Target: DUF2846 domain-containing protein from Gammaproteobacteria

Target sequence: MFKHFMMSAAALSFAVLSGCASVPMESPEKDQAFKSFSAPPQDQAGLYIFRDSMLGAALKKSVKIDGEVIGETAANTYFYRLITPGPHTLATESEFSDNLLELNAQGGKNHYVRQSIKMGLFVGGAKLTEVSEAEGQKAVAETKLAR

Starting binder: DEESEGSTPPARRFKRWVMRNLRRWLRENPGLSLEEVMDKYLRYLLKKYGGAVAAAASDILLRYLENQ

In silico complex, binder last:
Amino acid sequence: MFKHFMMSAAALSFAVLSGCASVPMESPEKDQAFKSFSAPPQDQAGLYIFRDSMLGAALKKSVKIDGEVIGETAANTYFYRLITPGPHTLATESEFSDNLLELNAQGGKNHYVRQSIKMGLFVGGAKLTEVSEAEGQKAVAETKLAR
Amino acid sequence: DEESEGSTPPARRFKRWVMRNLRRWLRENPGLSLEEVMDKYLRYLLKKYGGAVAAAASDILLRYLENQ
């Protein structure tokens, strides 16, 4: 009973902050669980994709893994996905075409990718950059899990 | 003129205020990158003035970055 009320209250609290763009959010319990940064199974890799800046706060930007849209980010949000070890193409929405990041995922490890809002030639786009585990964990801890 | 770009006098004053304050924040934070300072400044604006002000300032700062 209390968990259901607390989860609803947490969702409402995020909505109060949405004078900026907002996206669907996961429960605080799932968010806390993924912030343990537990290693994935050896036959999988983990992928944290995060957006940890207020720059571009009015914008939602999509993220793709291997051509499949996994969702849209708002400021201070992240996703977590399990992916197969080996090469992957990550993409994020930009004005003309997606900006791509080639990632070589290592089995049993989590990878950390920052989405940054960047101005290209015309309108706000985004780009993806792999960061170190230490930098990624620090940044993800300051964001909230999006659905 | 700035009006041909769709700007109104209040919008031009707001943009000028945002940029003047950004320059001050840059001087006060010489060890941070431009984008890091912008992020800190936007978080301050969000807390002090709310989401509408922060979002409008964010758009101005993004457009400034594009012209760099």

All structures and binding effects here were predicted rather than measured, and could be mistaken.

## Round 1

With S to E at position 7, L to Y at 34 and E to N at 66, the predicted strength of binding persisted, and the starting binder remained the incumbent. Binder positions 7 (loop) and 34 (helix 2) had no consistent target contact before or after. In helix 3, N66 lay against target M119 as E66 had. A backbone hydrogen bond appeared between binder A52 and target S18, without evident benefit.

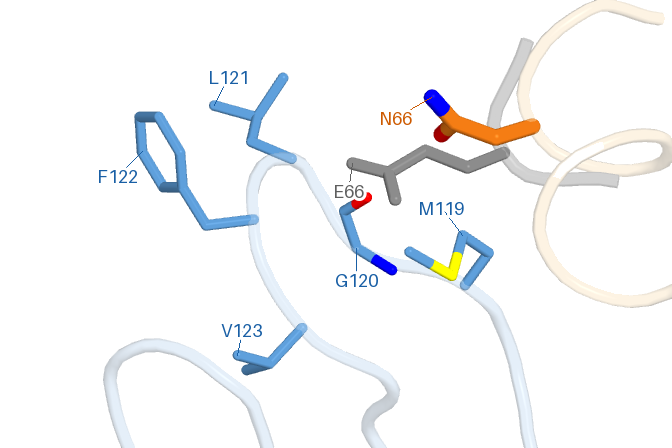
E to N at 66 beside target M119 to V123, with the old side chain gray, the new one orange and the target blue. Throughout, dashed lines are the polar contacts of just the one model drawn; the text counts only contacts that most of the models share.

## Round 2

Probably, M to R at position 38 and G to P at 51 left the binder binding far less tightly. No reliable complex emerged. Binder M38 in helix 2 had rested on target L55, a greasy partner ill suited to arginine's charge. G51 had grazed target G19 and C20, and proline could have disturbed helix 3 there. Either edit might have been responsible.

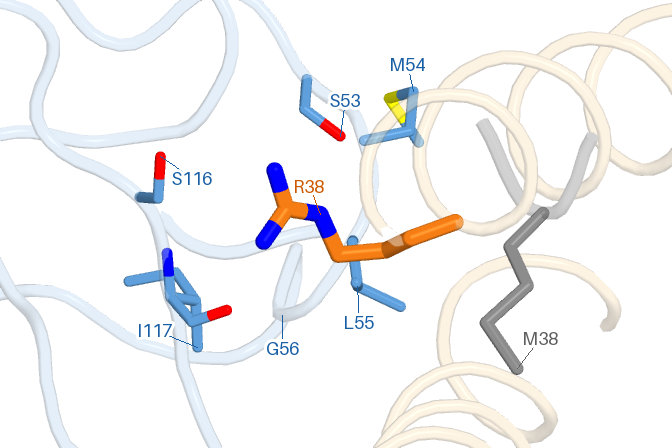
M to R at 38, overlaid on the earlier pose near target S53 to G56.

## Round 3

Given G to S at position 51 and R to V at 63, the variant was expected to surpass the incumbent, and it took over. Where glycine had only brushed the target, S51 sat against target C20 and hydrogen-bonded to its backbone. V63 made nonpolar contact with target M119, which arginine had scarcely reached. Binder E35 also gained contact with target L55. Both edits made chemical sense, but their contributions could not be separated.

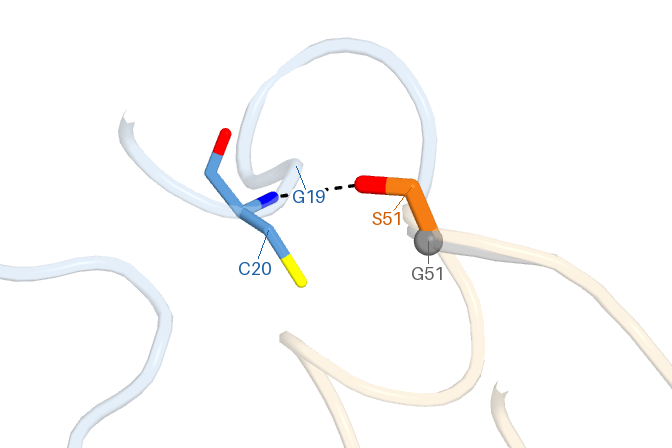
G to S at 51 beside target G19 and C20, with the old binder overlaid on the new pose.

## Round 4

The variant with A to K at position 52, A to L at 54 and L to F at 65 was a much weaker predicted binder than the incumbent, with no dependable pose. In helix 3, A52 had rested on target A15, A54 had skimmed target C20 and M54, and L65 had grazed target L55. Every replacement was larger, so crowding was a plausible cause.

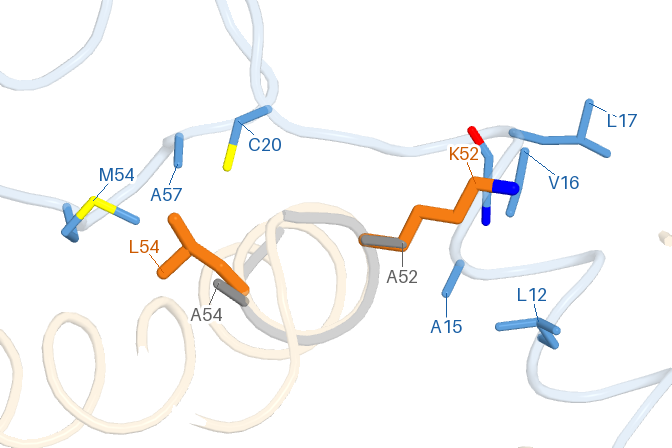
A to L at 54 and A to K at 52, overlaid on the earlier pose near target A15, C20 and M54.

## Round 5

For D to G at position 39, S to V at 58 and L to T at 65, modelled binding shrank sharply, and no credible complex formed. Binder D39 had touched target S53 and hydrogen-bonded to the backbone of target M54, while binder S58 had bonded to the backbone of target M54, G56 and A57. Neither glycine nor valine has a side chain that can do that. Threonine also shortened the binder's reach toward target L55.

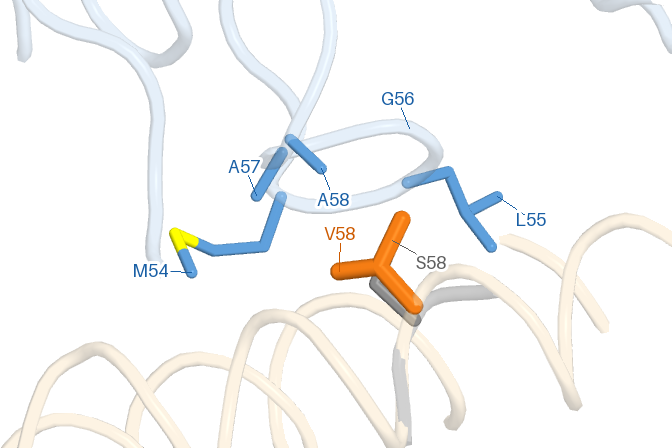
S to V at 58, overlaid on the earlier pose near target M54 to A58.

## Round 6

A to W at position 56 and S to V at 58 likely left the binder holding the target far less tightly, without a settled pose. Binder A56 had made no lasting contact, although tryptophan's bulk could have mattered. Valine again removed the hydroxyl that S58 offered to the target's loop.

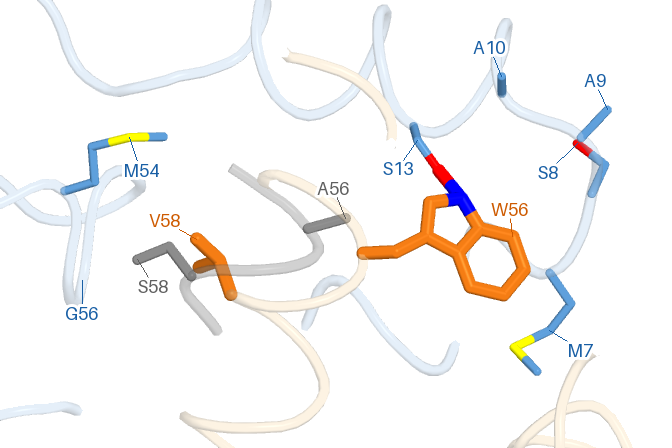
S to V at 58 and A to W at 56, with target M7 to A10, S13, M54 and G56.

## Round 7

Given A to M at position 52 and E to I at 66, the variant was expected to fall far short of the incumbent, and its placement was uncertain. Binder A52 had lain against target A15, perhaps with little room for methionine. In the incumbent, E66 touched target K118 and M119 and hydrogen-bonded to the latter's backbone. Which edit did the damage was unclear.

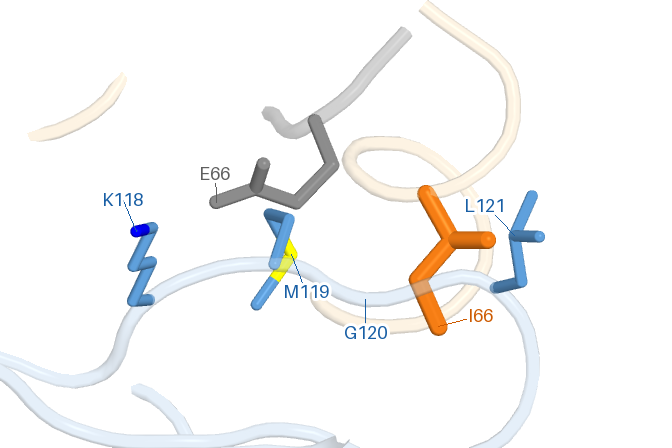
E to I at 66 beside target K118 to L121.

## Round 8

The S to I variant at position 58 was a far weaker binder in the prediction, yielding no convincing complex. This edit came alone, so it showed the position's sensitivity directly. Serine's small hydroxyl had bonded to the backbone of target M54, G56 and A57. Isoleucine, like valine earlier, presumably put branched, nonpolar bulk against groups that needed a polar partner.

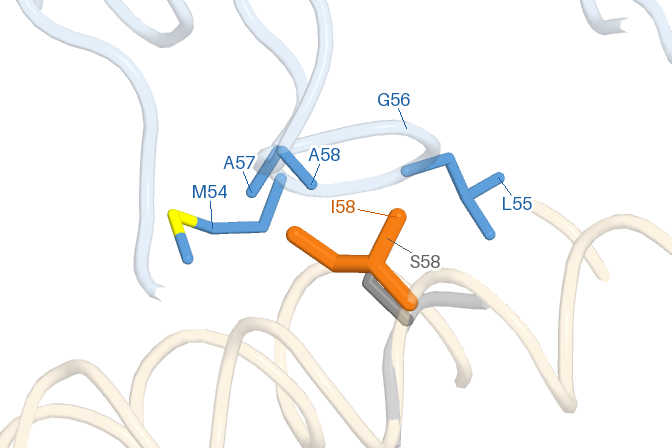
S to I at 58, overlaid on the earlier pose near target M54 to A58.

## Round 9

With S to P at position 51 and E to N at 66, computed binding fell steeply. The binder shifted, and P51 still touched target C20 but lost the hydrogen bond. N66 kept contact with target M119 while losing its backbone bond and the contact with target K118. Since N66 had been tolerated in round 1, proline was the likelier culprit.

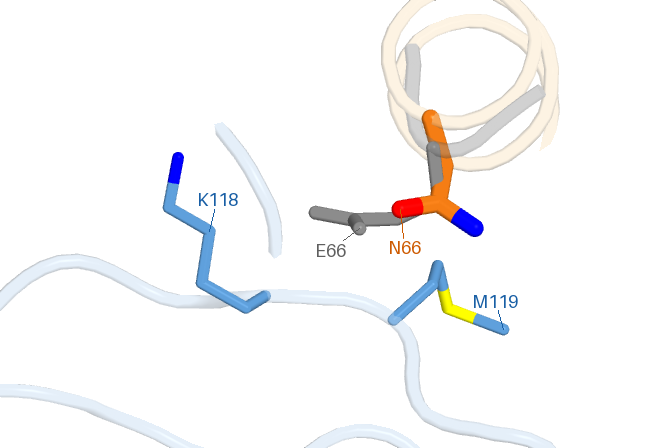
E to N at 66 beside target K118 and M119.

## Round 10

Probably, R to D at position 43 and A to M at 56 left binding much looser, and no trustworthy pose was found. Binder R43 in helix 2 had lain along target M54 and hydrogen-bonded to target N76 and the backbone of target D52. Aspartate lacked that reach and brought negative charge toward an acidic residue. A56 had no regular contact, but its replacement could not be cleared of blame.

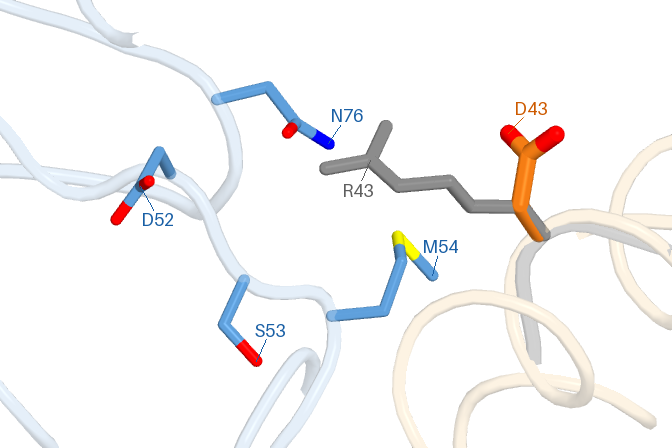
R to D at 43, overlaid on the earlier pose near target D52 to M54 and N76.

## Round 11

Given L to I at position 61, the variant was expected to trail the incumbent badly, and it had no reliable pose. Binder L61 had only grazed target L55, so the contacts did not explain this. Isoleucine's branching near the backbone may have unsettled helix 3 or the binder's core.

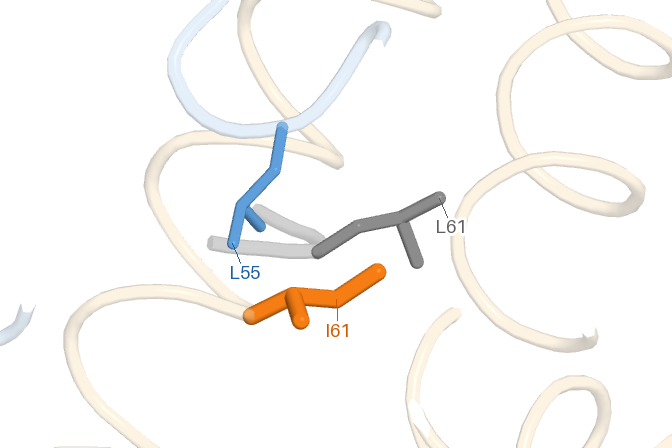
L to I at 61 beside target L55.

## Round 12

The variant with L to W at position 42, L to Y at 61 and V to L at 63 was a much poorer predicted binder, with no clear placement. Binder L42 had nestled against target M54 and L55, L61 had brushed target L55, and V63 had met target M119. Larger side chains, especially the aromatics, may have overfilled these spaces.

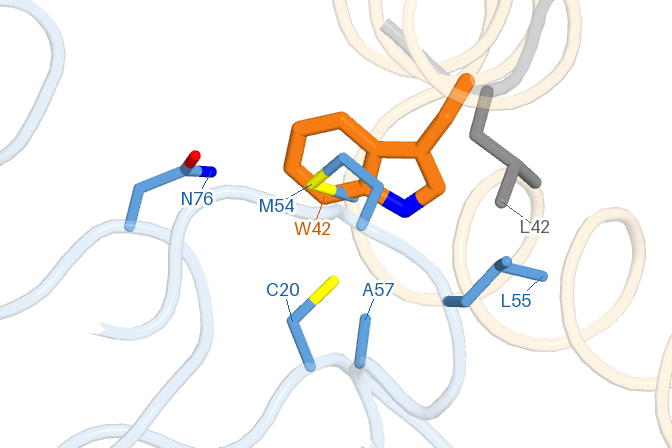
L to W at 42, overlaid on the earlier pose near target C20, M54, L55, A57 and N76.

## Round 13

For E to A at position 66, the predicted strength of binding grew, making this variant the incumbent. Alanine kept contact with target M119 but gave up glutamate's bond to that residue's backbone and its contact with target K118. Those interactions were evidently dispensable. A small, helix-favoring side chain may have suited the methionine better, though the contacts alone did not explain the gain.

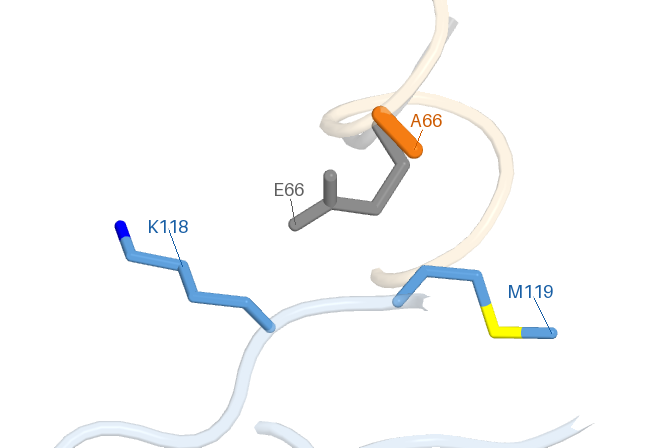
E to A at 66 beside target K118 and M119.

## Round 14

P to F at position 10, F to N at 14 and D to Q at 39 probably left the binder far less tightly bound, with no credible pose. Positions 10 and 14 in helix 1 had not engaged the target consistently, but could have affected folding. Glutamine, longer and uncharged, may have been unable to reproduce binder D39's fit against target S53 and the M54 backbone.

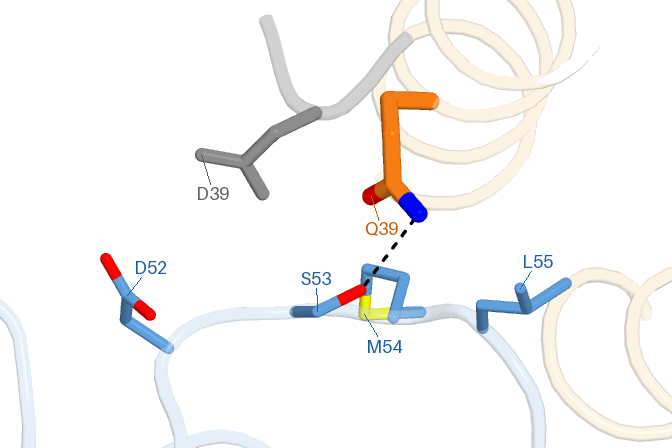
D to Q at 39 beside target D52 to L55.

## Round 15

Given E to A at position 28, M to A at 38 and Y to R at 49, the variant was expected to outdo the incumbent, and replaced it. Binder positions 28 and 49 had no persistent target contact either way. A38 only skimmed target L55, where methionine had pressed against it. The pose moved, with binder V63 settling onto target M119 and binder L65 onto target L55. Trimming position 38 might have allowed this, but that edit was never tested alone.

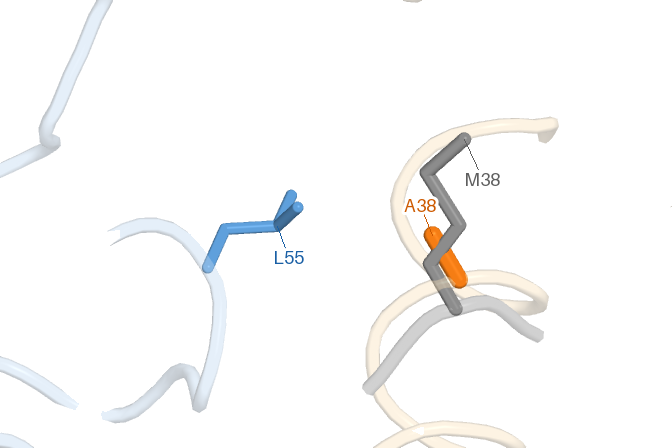
M to A at 38 beside target L55.

## Round 16

The variant with E to K at position 35, L to Q at 42 and A to L at 52 was a far weaker modelled binder, lacking a dependable pose. Binder E35 had touched target L55 and formed a salt bridge with target K118, which lysine would be expected to repel. Glutamine put a polar group against target M54 and L55, and leucine added bulk where alanine had grazed target G19. Any of these could have hurt.

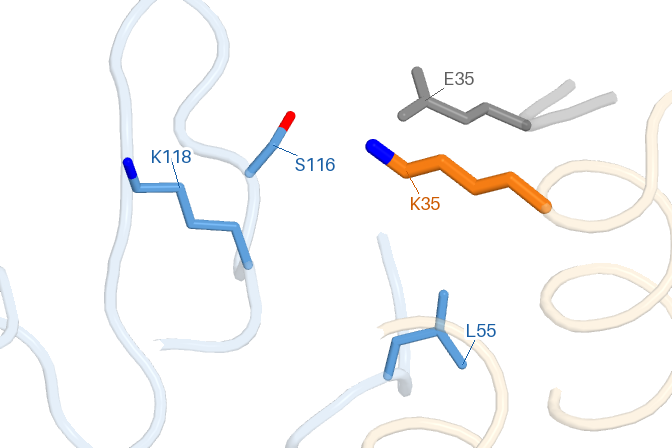
E to K at 35 beside target L55, S116 and K118.

## Round 17

With D to E at position 39, L to A at 42 and R to K at 43, predicted binding dropped heavily, and no convincing complex remained. The charges were preserved, but the geometry changed. Glutamate may have overshot the backbone of target M54, alanine offered less cover for target M54 and L55, and lysine lacked the broad bonding head with which arginine had bridged target D52 and N76.

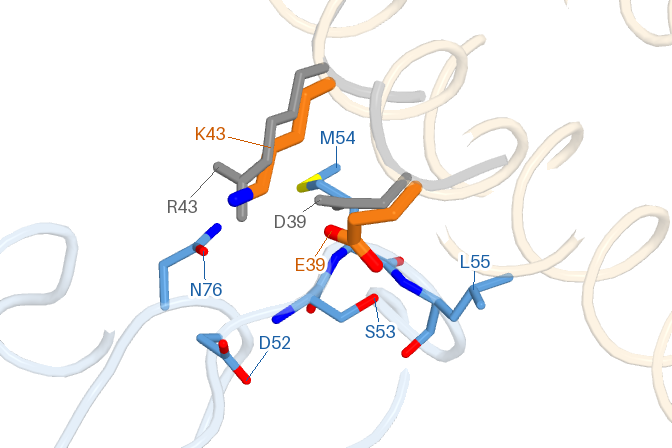
D to E at 39 and R to K at 43, overlaid on the earlier pose near target D52 to L55 and N76.

## Round 18

In all likelihood, A to Y at position 55 and L to I at 61 left binding much weaker. Binder A55 had fitted against target G19 and C20, whereas tyrosine met target G19, M54 and A57. I61 made fuller contact with target L55, but the binder shifted, losing S51's bond to target C20 and V63's contact with target M119. The ring may have displaced helix 3, although I61 had already fared badly alone.

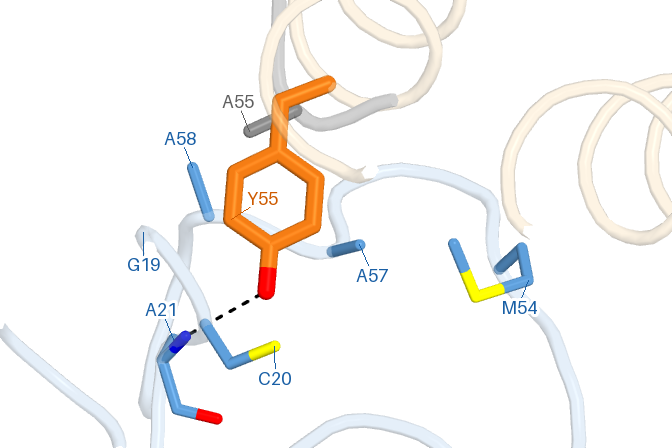
A to Y at 55 beside target G19 to A21, M54, A57 and A58.

## Round 19

Given S to T at position 51, the variant was expected to fall well below the incumbent. Threonine retained a hydroxyl but lost the bond to the backbone of target C20, only brushing target S18, G19 and C20. Its extra methyl probably prevented serine's close approach.

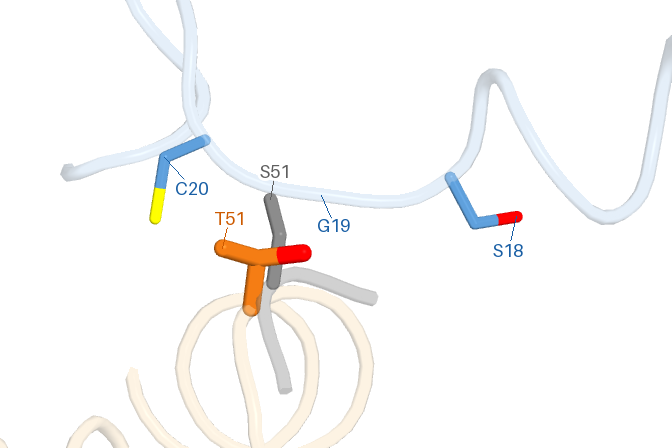
S to T at 51 beside target S18 to C20.

## What the predictions favored

The best design came from round 15 and carried A28, A38, R49, S51, V63 and A66. It was predicted to bind far better than the start, with a confidently modelled interface.

Final binder: DEESEGSTPPARRFKRWVMRNLRRWLRANPGLSLEEVADKYLRYLLKKRGSAVAAAASDILLVYLANQ

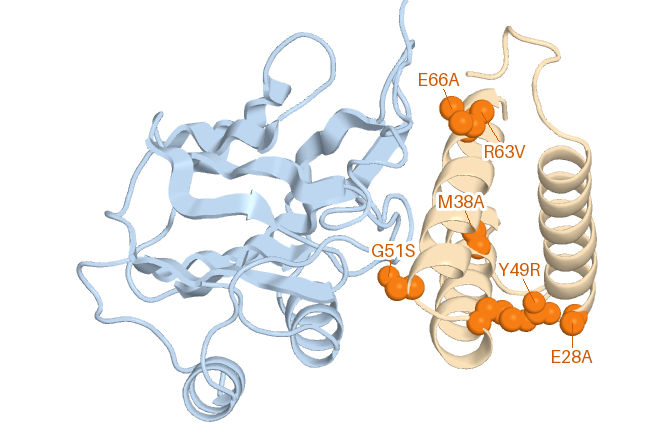
The final complex, with the target pale blue, the binder pale orange and side chains that differ from the start as orange spheres.

The predictions favored precisely sized polar side chains facing the target's backbone: binder S58 at target M54, G56 and A57, and binder S51 at target C20. On helix 2, they favored keeping D39 for the target M54 backbone, R43 for target D52 and N76, and acidic E35 for target K118, though these were only changed alongside other edits.

Nonpolar side chains carried the rest. Binder L42, L46 and L65 covered target M54 and L55, binder L62 lay along target I117 to M119, and binder V63 and A66 met target M119. Alanine suited binder position 55, against target G19 and C20, and was accommodated at 38.

The clearest things to avoid were isoleucine at binder positions 58 and 61 and threonine at 51, each predicted to be very costly alone. Combined edits also argued against proline at 51, valine at 58, charge reversals at 35 and 43, and extra bulk at 52 and 54 to 56.